The target is an alpha/beta hydrolase from Acinetobacter.

Target sequence: MEKIQTQATVLIIPGLRDHVAEHWQTHLQSRLAKVRSVPPLQTDKLNCSKRLEAIQMQLEQIDGPVILVAHSAGVLMTVHWAAHYYSKQQQIQAALLVTPPDLNATWPENYPTSKALNEQGWIPLPQQKLPFSSLVVASRNDPLASYDAVMKMAQHWGSQVLDLGEVGHMNPAAGFGPWPEAEQLIRQLDSTIADSAITT

Starting binder sequence: MSEDEKEIEEELEKAKKWLSKIALKRALELVKEGMTDEEAVKKVVDEMKKLKDEIVKKLPEKKQKKFRNFAKVLIYLLQLKMQALKNQ

Structure prediction before any mutation:
Amino acid sequence: MEKIQTQATVLIIPGLRDHVAEHWQTHLQSRLAKVRSVPPLQTDKLNCSKRLEAIQMQLEQIDGPVILVAHSAGVLMTVHWAAHYYSKQQQIQAALLVTPPDLNATWPENYPTSKALNEQGWIPLPQQKLPFSSLVVASRNDPLASYDAVMKMAQHWGSQVLDLGEVGHMNPAAGFGPWPEAEQLIRQLDSTIADSAITT
Amino acid sequence: MSEDEKEIEEELEKAKKWLSKIALKRALELVKEGMTDEEAVKKVVDEMKKLKDEIVKKLPEKKQKKFRNFAKVLIYLLQLKMQALKNQ
């Protein structure tokens, strides 16, 4: 299958489970001609600062415009990265921010505790407007964040919102191994018109 | 595959074609015929939502989520495309 060509380089920012073979981000990476993925940490996998450093190191290897594609805790990493590292020399054209979890909610047992996240630098979550265009993908039944919590995060970040209804956490367990519509969203974000045309 | 399942799959593929290829063309023709951009988008988005609901009713539960997602993404993209053309 022929790879999708984009002007921007796509940087994939996975969640805390890093690279998952059946995840839509993994499928998307195989479909894109200009793509990088933030590599997993070998140690200290919950360390927020090290996650931000990993994002920054990938961005420093990219010339030209970038589209960020983040899922779950990867969205939180992106927001923290922007607050700590962003400068205008980094040509962030847009960010696709899929199903951010709510750091104030109780998460299922197979996920980190609030105490662990606080000790590792995830709290407080930055609430200022992002310095680049962004699209938050929201779910009505995500066990990691209520719809209202996601809408508040998007409002603080100045993001547009795409409400996909009851799509769970947009992970393989929710039926989103493949998600070919991500390719269409990326093509739209790669357009020179996309930033001025994004609405909910 | 039963005749009922084959008919549902045929309707699903027809709906996907309409949503991905025809809906935008219809919106553009309505504007060309004198409808405002806002009226044309609203009319075609309503048609897209109606088609989505009709197809979802016929799908097994496992496929309903994915089809709703497909339709919602295409509605979003139609709205963006129409807005971009208005600004030309």
């Amino acid at each position: 299958m022929e790879k999708i060509q984009t002007q921007a380089t796509v940087l994939i920012i996975p969640g805390l489970r890093d690279h998952v073979a059946e995840h839509w981000q993994t499928h998307l990476q195989s479909r894109l001609a200009k793509v990088r993925s933030v590599p997993p940490l070998q140690t200290d996998k919950l360390n927020c600062s090290k996650r931000l450093e990993a994002i920054q190191m990938q961005l420093e290897q990219i010339d030209g415009p970038v589209i960020l594609v983040a899922h779950s805790a990867g969205v939180l990493m992106t927001v923290h990265w922007a607050a700590h590292y962003y400068s205008k020399q980094q040509q962030i054209q847009a960010a696709l921010l899929v199903t951010p979890p709510d750091l104030n909610a109780t998460w299922p047992e197979n996920y980190p505790t609030s105490k662990a996240l606080n000790e590792q630098g995830w709290i407080p979550l930055p609430q200022q407007k992002l310095p680049f265009s962004s699209l938050v993908v929201a779910s009505r039944n995500d066990p990691l964040a209520s719809y209202d919590a996601v809408m508040k995060m998007a409002q603080h970040w100045g993001s547009q919102v795409l409400d996909l209804g009851e799509v769970g956490h947009m992970n393989p367990a929710a039926g989103f191994g493949p998600w070919p519509e991500a390719e269409q969203l990326i093509r739209q974000l790669d357009s020179t018109i996309a930033d001025s045309a994004i609405t909910t | 595959m039963s005749e009922d399942e084959k008919e549902i799959e045929e309707e699903l593929e027809k709906a996907k074609k309409w949503l991905s290829k025809i809906a935008l063309k219809r919106a553009l023709e309505l504007v060309k015929e004198g409808m405002t951009d806002e009226e044309a988008v609203k009319k075609v988005v309503d048609e897209m939502k109606k088609l989505k609901d009709e197809i979802v009713k016929k799908l097994p539960e496992k496929k309903q989520k994915k089809f709703r997602n497909f339709a919602k993404v295409l509605i979003y993209l139609l709205q963006l495309k129409m807005q971009a053309l208005k600004n030309q």

All structures and effects come from comparing computed models of the complex, not from measurement.

The first mutant carries two substitutions, K65N and A84M, and the predicted outcome is a decline in binding. Binder K65 rests against target V167 and F176 and hydrogen-bonds to the A174 backbone, whereas the shorter N65 only grazes target E166. Binder M84 adds only faint contacts. The loss at position 65 is a plausible cause, although the substitutions are not separated. The starting design remains the baseline.

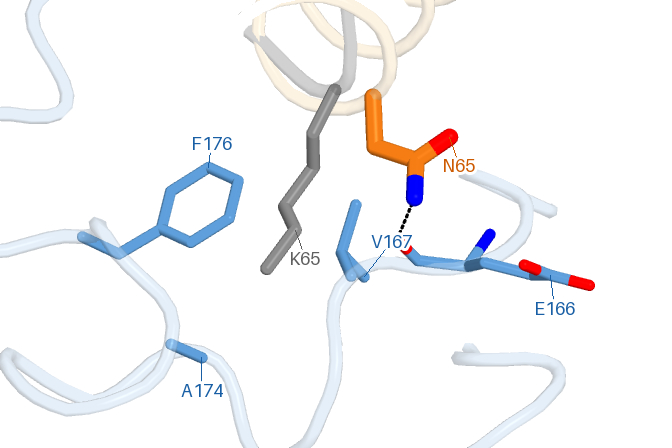
K65N near target E166, V167, A174 and F176, with the old side chain gray, the new one orange and target residues blue. Here and below, any dashes link polar atoms that lie close in one sampled model; the description keeps to bonds found in a majority of the models.

Relative to the baseline, L74Q makes the predicted interaction stronger. In the binder's third helix, L74 hardly reaches target Q184, but glutamine offers an amide that hydrogen-bonds to it. Binder N69 also gains a hydrogen bond to target E181. A polar partner appears to suit this spot, and L74Q is carried forward.

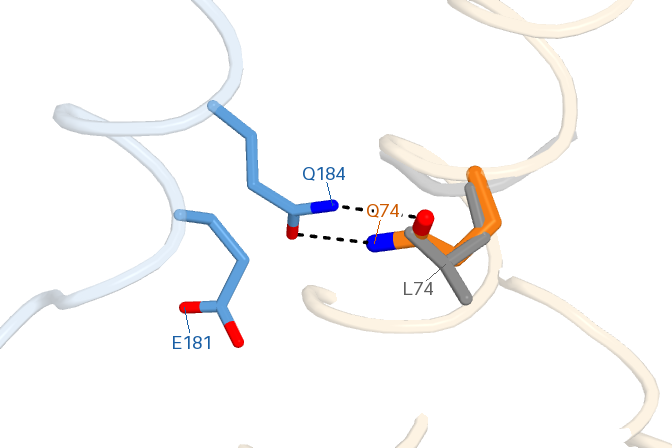
L74Q beside target E181 and Q184.

If N69W and Y76I are introduced, binding is expected to be greatly impaired. The binder adopts a different pose. Its W69 lies against target L164 and E181, without the hydrogen bonds that N69 makes to W179 and E181. Binder Y76 contacts target L135, L162 and L185 and hydrogen-bonds to Q160, while I76 retains only L162. Either substitution, or both, could be responsible.

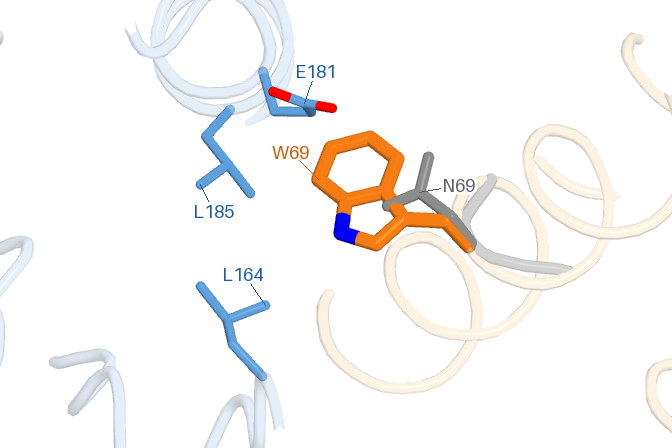
N69W near target L164, E181 and L185, with the old binder laid onto the new pose.

The next mutant carries Y76R, and the result is a large decline in predicted binding. Arginine hydrogen-bonds to target Q160 and the V161 backbone and still meets L162, but gives up L135 and L185. Binder K65 and K66 also lose contacts, and gains at L77 and K81 do not compensate. A charged group probably sits poorly in this patch of target leucines.

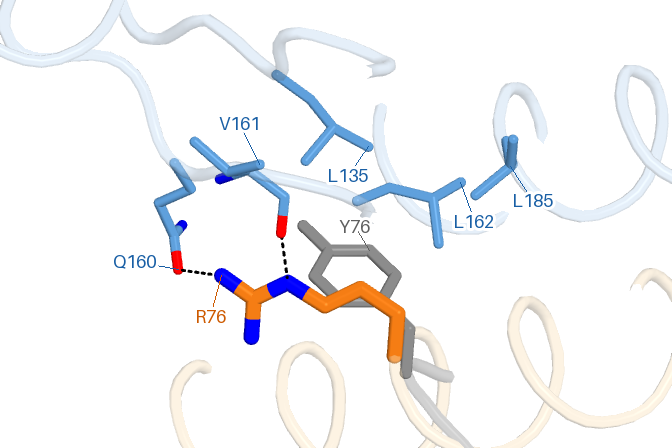
Y76R among target L135, Q160, V161, L162 and L185.

Compared with the baseline, K72D weakens the modelled interaction. Binder K72 leans on target L164, whereas aspartate only brushes L162 and L164. The bond from binder N69 to target E181 also disappears. Lysine's long hydrocarbon stem likely provides a nonpolar surface that a short, acidic side chain cannot.

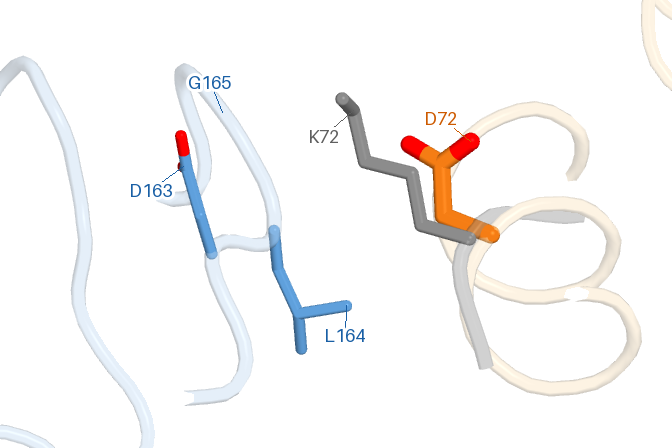
K72D beside target D163, L164 and G165.

If K65Q is introduced, the prediction is impaired binding. Glutamine contacts target E166 and hydrogen-bonds to its backbone, replacing lysine's contacts with V167, F176 and A174. Binder N69 again loses its bond to target E181. Together with the earlier asparagine mutant, this suggests that lysine's reach or charge matters beside these target loops.

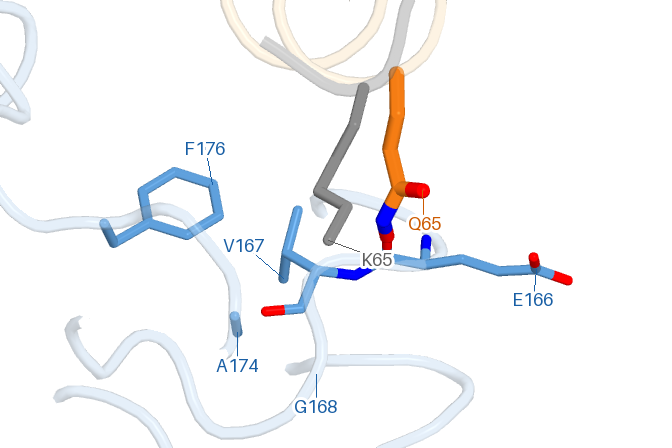
K65Q near target E166, V167, G168, A174 and F176.

V73L and K81Q are made together, and predicted binding declines sharply. In the baseline, binder V73 fits against target E181 and L185, while binder K81 only skims target Q188. The mutant cannot be placed reliably on the target, so its contacts offer no explanation. Crowding at position 73 is possible, but is not tested alone.

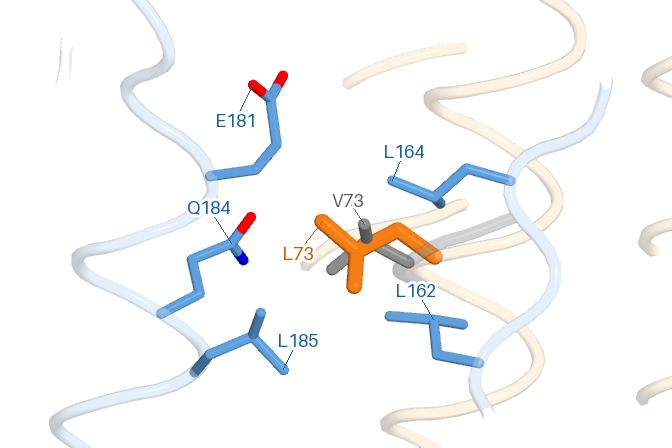
V73L with target L162, L164, E181, Q184 and L185.

Relative to the baseline, L80M with A84Q strengthens the predicted interaction. Binder M80 lies against target Q188, as leucine does. Binder A84 has no lasting contact, whereas Q84 hydrogen-bonds to target Q188 and to both the side chain and backbone of S191. These bonds to the target helix plausibly explain the gain, though neither substitution is isolated. Both enter the baseline.

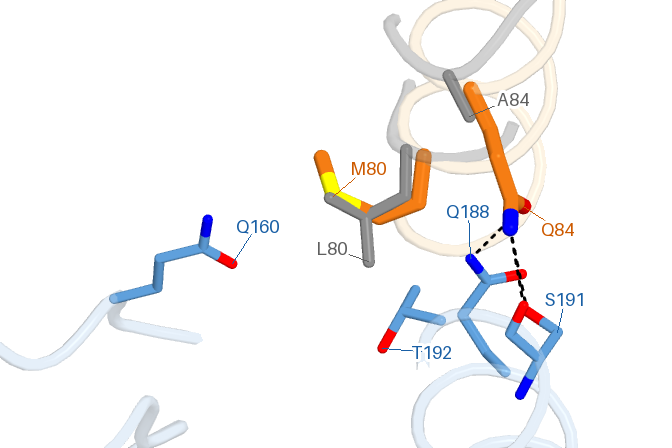
L80M and A84Q with target Q160, Q188, S191 and T192.

If L77G is introduced, the expected result is severe impairment. Binder L77 nestles against target Q184, L185 and Q188, and glycine keeps only a trace of contact with Q188. Binder M80 also leaves target Q188, and binder Q84 loses its bond to the target S191 backbone. Removing the side chain probably leaves a gap, and glycine may also loosen the binder helix.

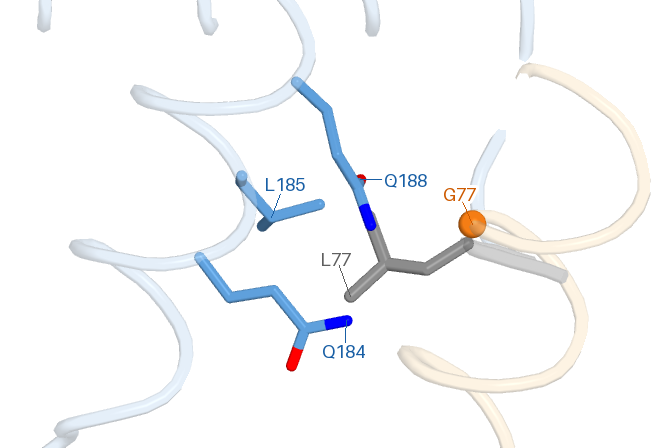
L77G opposite target Q184, L185 and Q188.

The binder next receives Y76H, and the computed outcome is a decline in binding. Histidine keeps target L135 and L162 but lacks tyrosine's contact with L185 and its hydrogen bond to Q160. A new contact between binder M80 and target L189 does not offset this. The smaller, more polar ring seems a poorer match for the leucine patch.

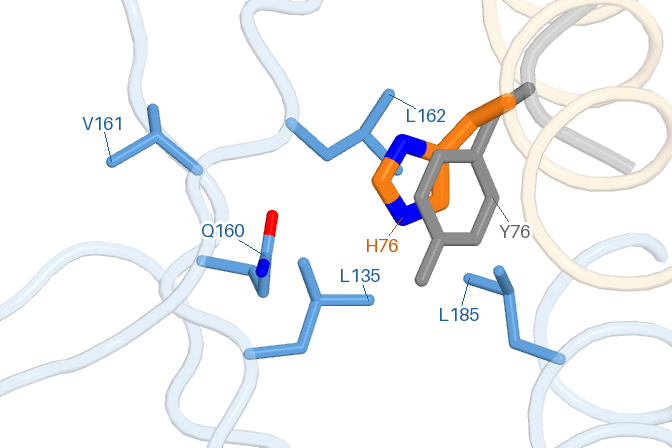
Y76H among target L135, Q160, V161, L162 and L185.

Against the baseline, F70R makes the predicted interaction weaker. Arginine preserves phenylalanine's contact with target E181 and adds a salt bridge to it. However, binder N69 loses its hydrogen bond to that same glutamate, and binder K65 parts from target F176. The new charge pair apparently does not repay the disturbance nearby.

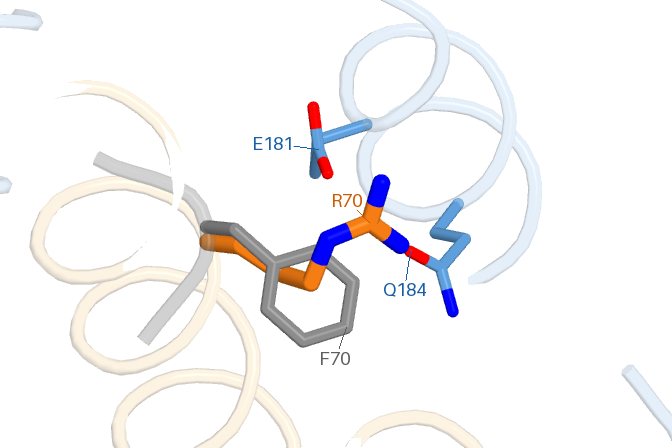
F70R beside target E181 and Q184.

If N69A is introduced, binding is predicted to improve. Binder N69 touches target F176 and hydrogen-bonds to W179 and E181, while alanine only grazes L164 and V167. Binder K65 meanwhile leaves target V167, A174 and F176 and forms a salt bridge with E166. The contacts at position 69 do not explain the gain, which may reflect this rearrangement or a lower cost of burying polar atoms. N69A joins the baseline.

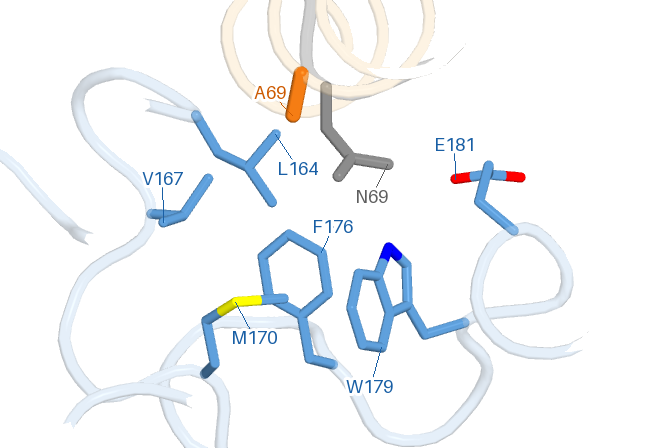
N69A with target L164, V167, M170, F176, W179 and E181.

Y76L is made on this baseline, and the outcome is essentially no change in predicted binding. Like histidine, leucine contacts target L135 and L162 without tyrosine's links to L185 and Q160. Although the baselines differ, the comparison suggests that nonpolar character matters more here than the hydrogen bond. Y76 is retained.

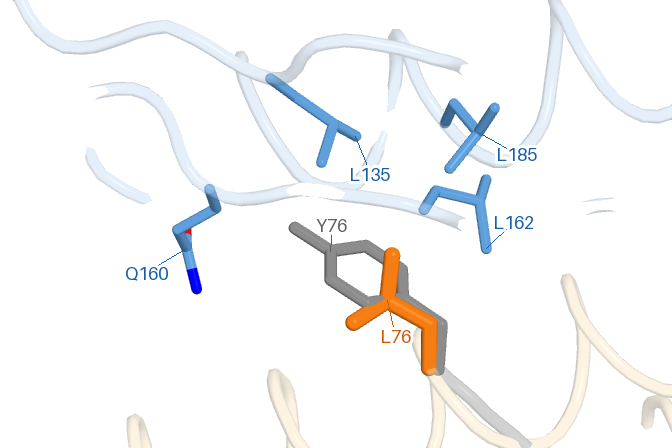
Y76L among target L135, Q160, L162 and L185.

Relative to the baseline, F70Y leaves the modelled interaction about as strong. Both rings rest on target E181, and the added hydroxyl finds no new partner. F70 is retained.

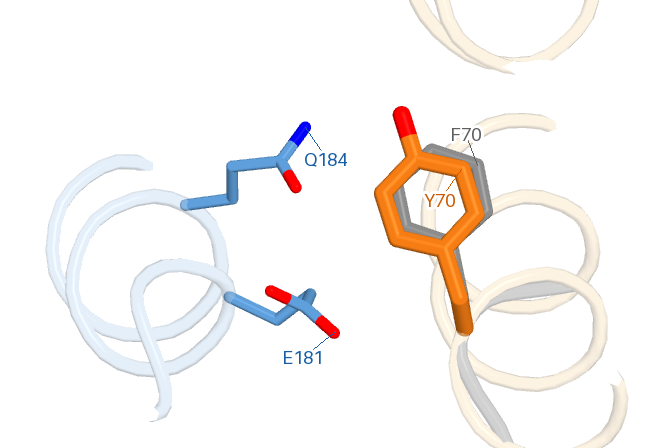
F70Y beside target E181 and Q184.

If A69M and V73W are introduced, predicted binding is heavily impaired. Binder A69 sits lightly by target L164 and V167, and binder V73 abuts target E181 and L185. With both enlarged, no dependable binding arrangement emerges. Overcrowding is a reasonable inference, but it cannot be assigned to either position.

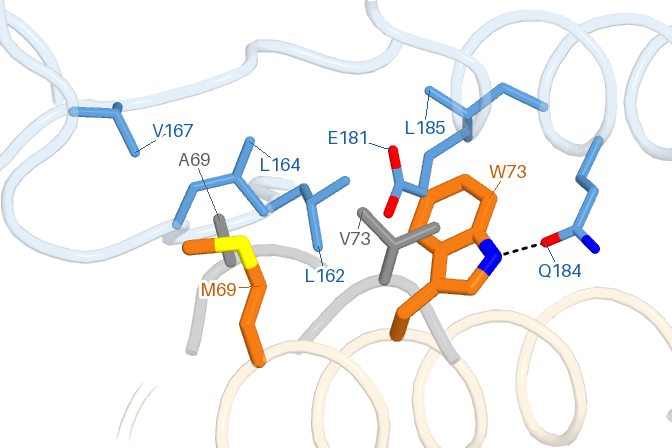
V73W and A69M with target L162, L164, V167, E181, Q184 and L185.

The best design in the series carries N69A, L74Q, L80M and A84Q. Its interface is modelled with confidence, and its predicted binding ranks far above that of the start.

Final binder sequence: MSEDEKEIEEELEKAKKWLSKIALKRALELVKEGMTDEEAVKKVVDEMKKLKDEIVKKLPEKKQKKFRAFAKVQIYLLQMKMQQLKNQ

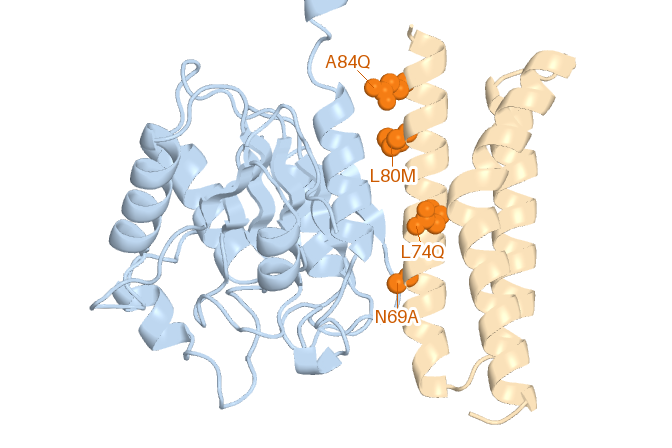
The final complex, with the target pale blue, the binder pale orange and side chains that differ from the start as orange spheres.

The predictions favor a binder that presents one helix with a nonpolar center. Binder V73 and L77 meet the target helix around L185, while tyrosine or leucine at 76 covers target L135 and L162. Around this center, they favor glutamine at 74 for target Q184, and glutamine at 84, paired with methionine at 80, for target Q188 and S191. Lysines at 65 and 72 suit the target loop at E166 and L164, phenylalanine or tyrosine at 70 suits target E181, and alanine is preferred at 69. The predictions disfavor glycine at 77, arginine or histidine at 76, arginine at 70, aspartate at 72 and neutral amides at 65. Larger side chains at 69 and 73 also appear best avoided, although that evidence comes only from double mutants.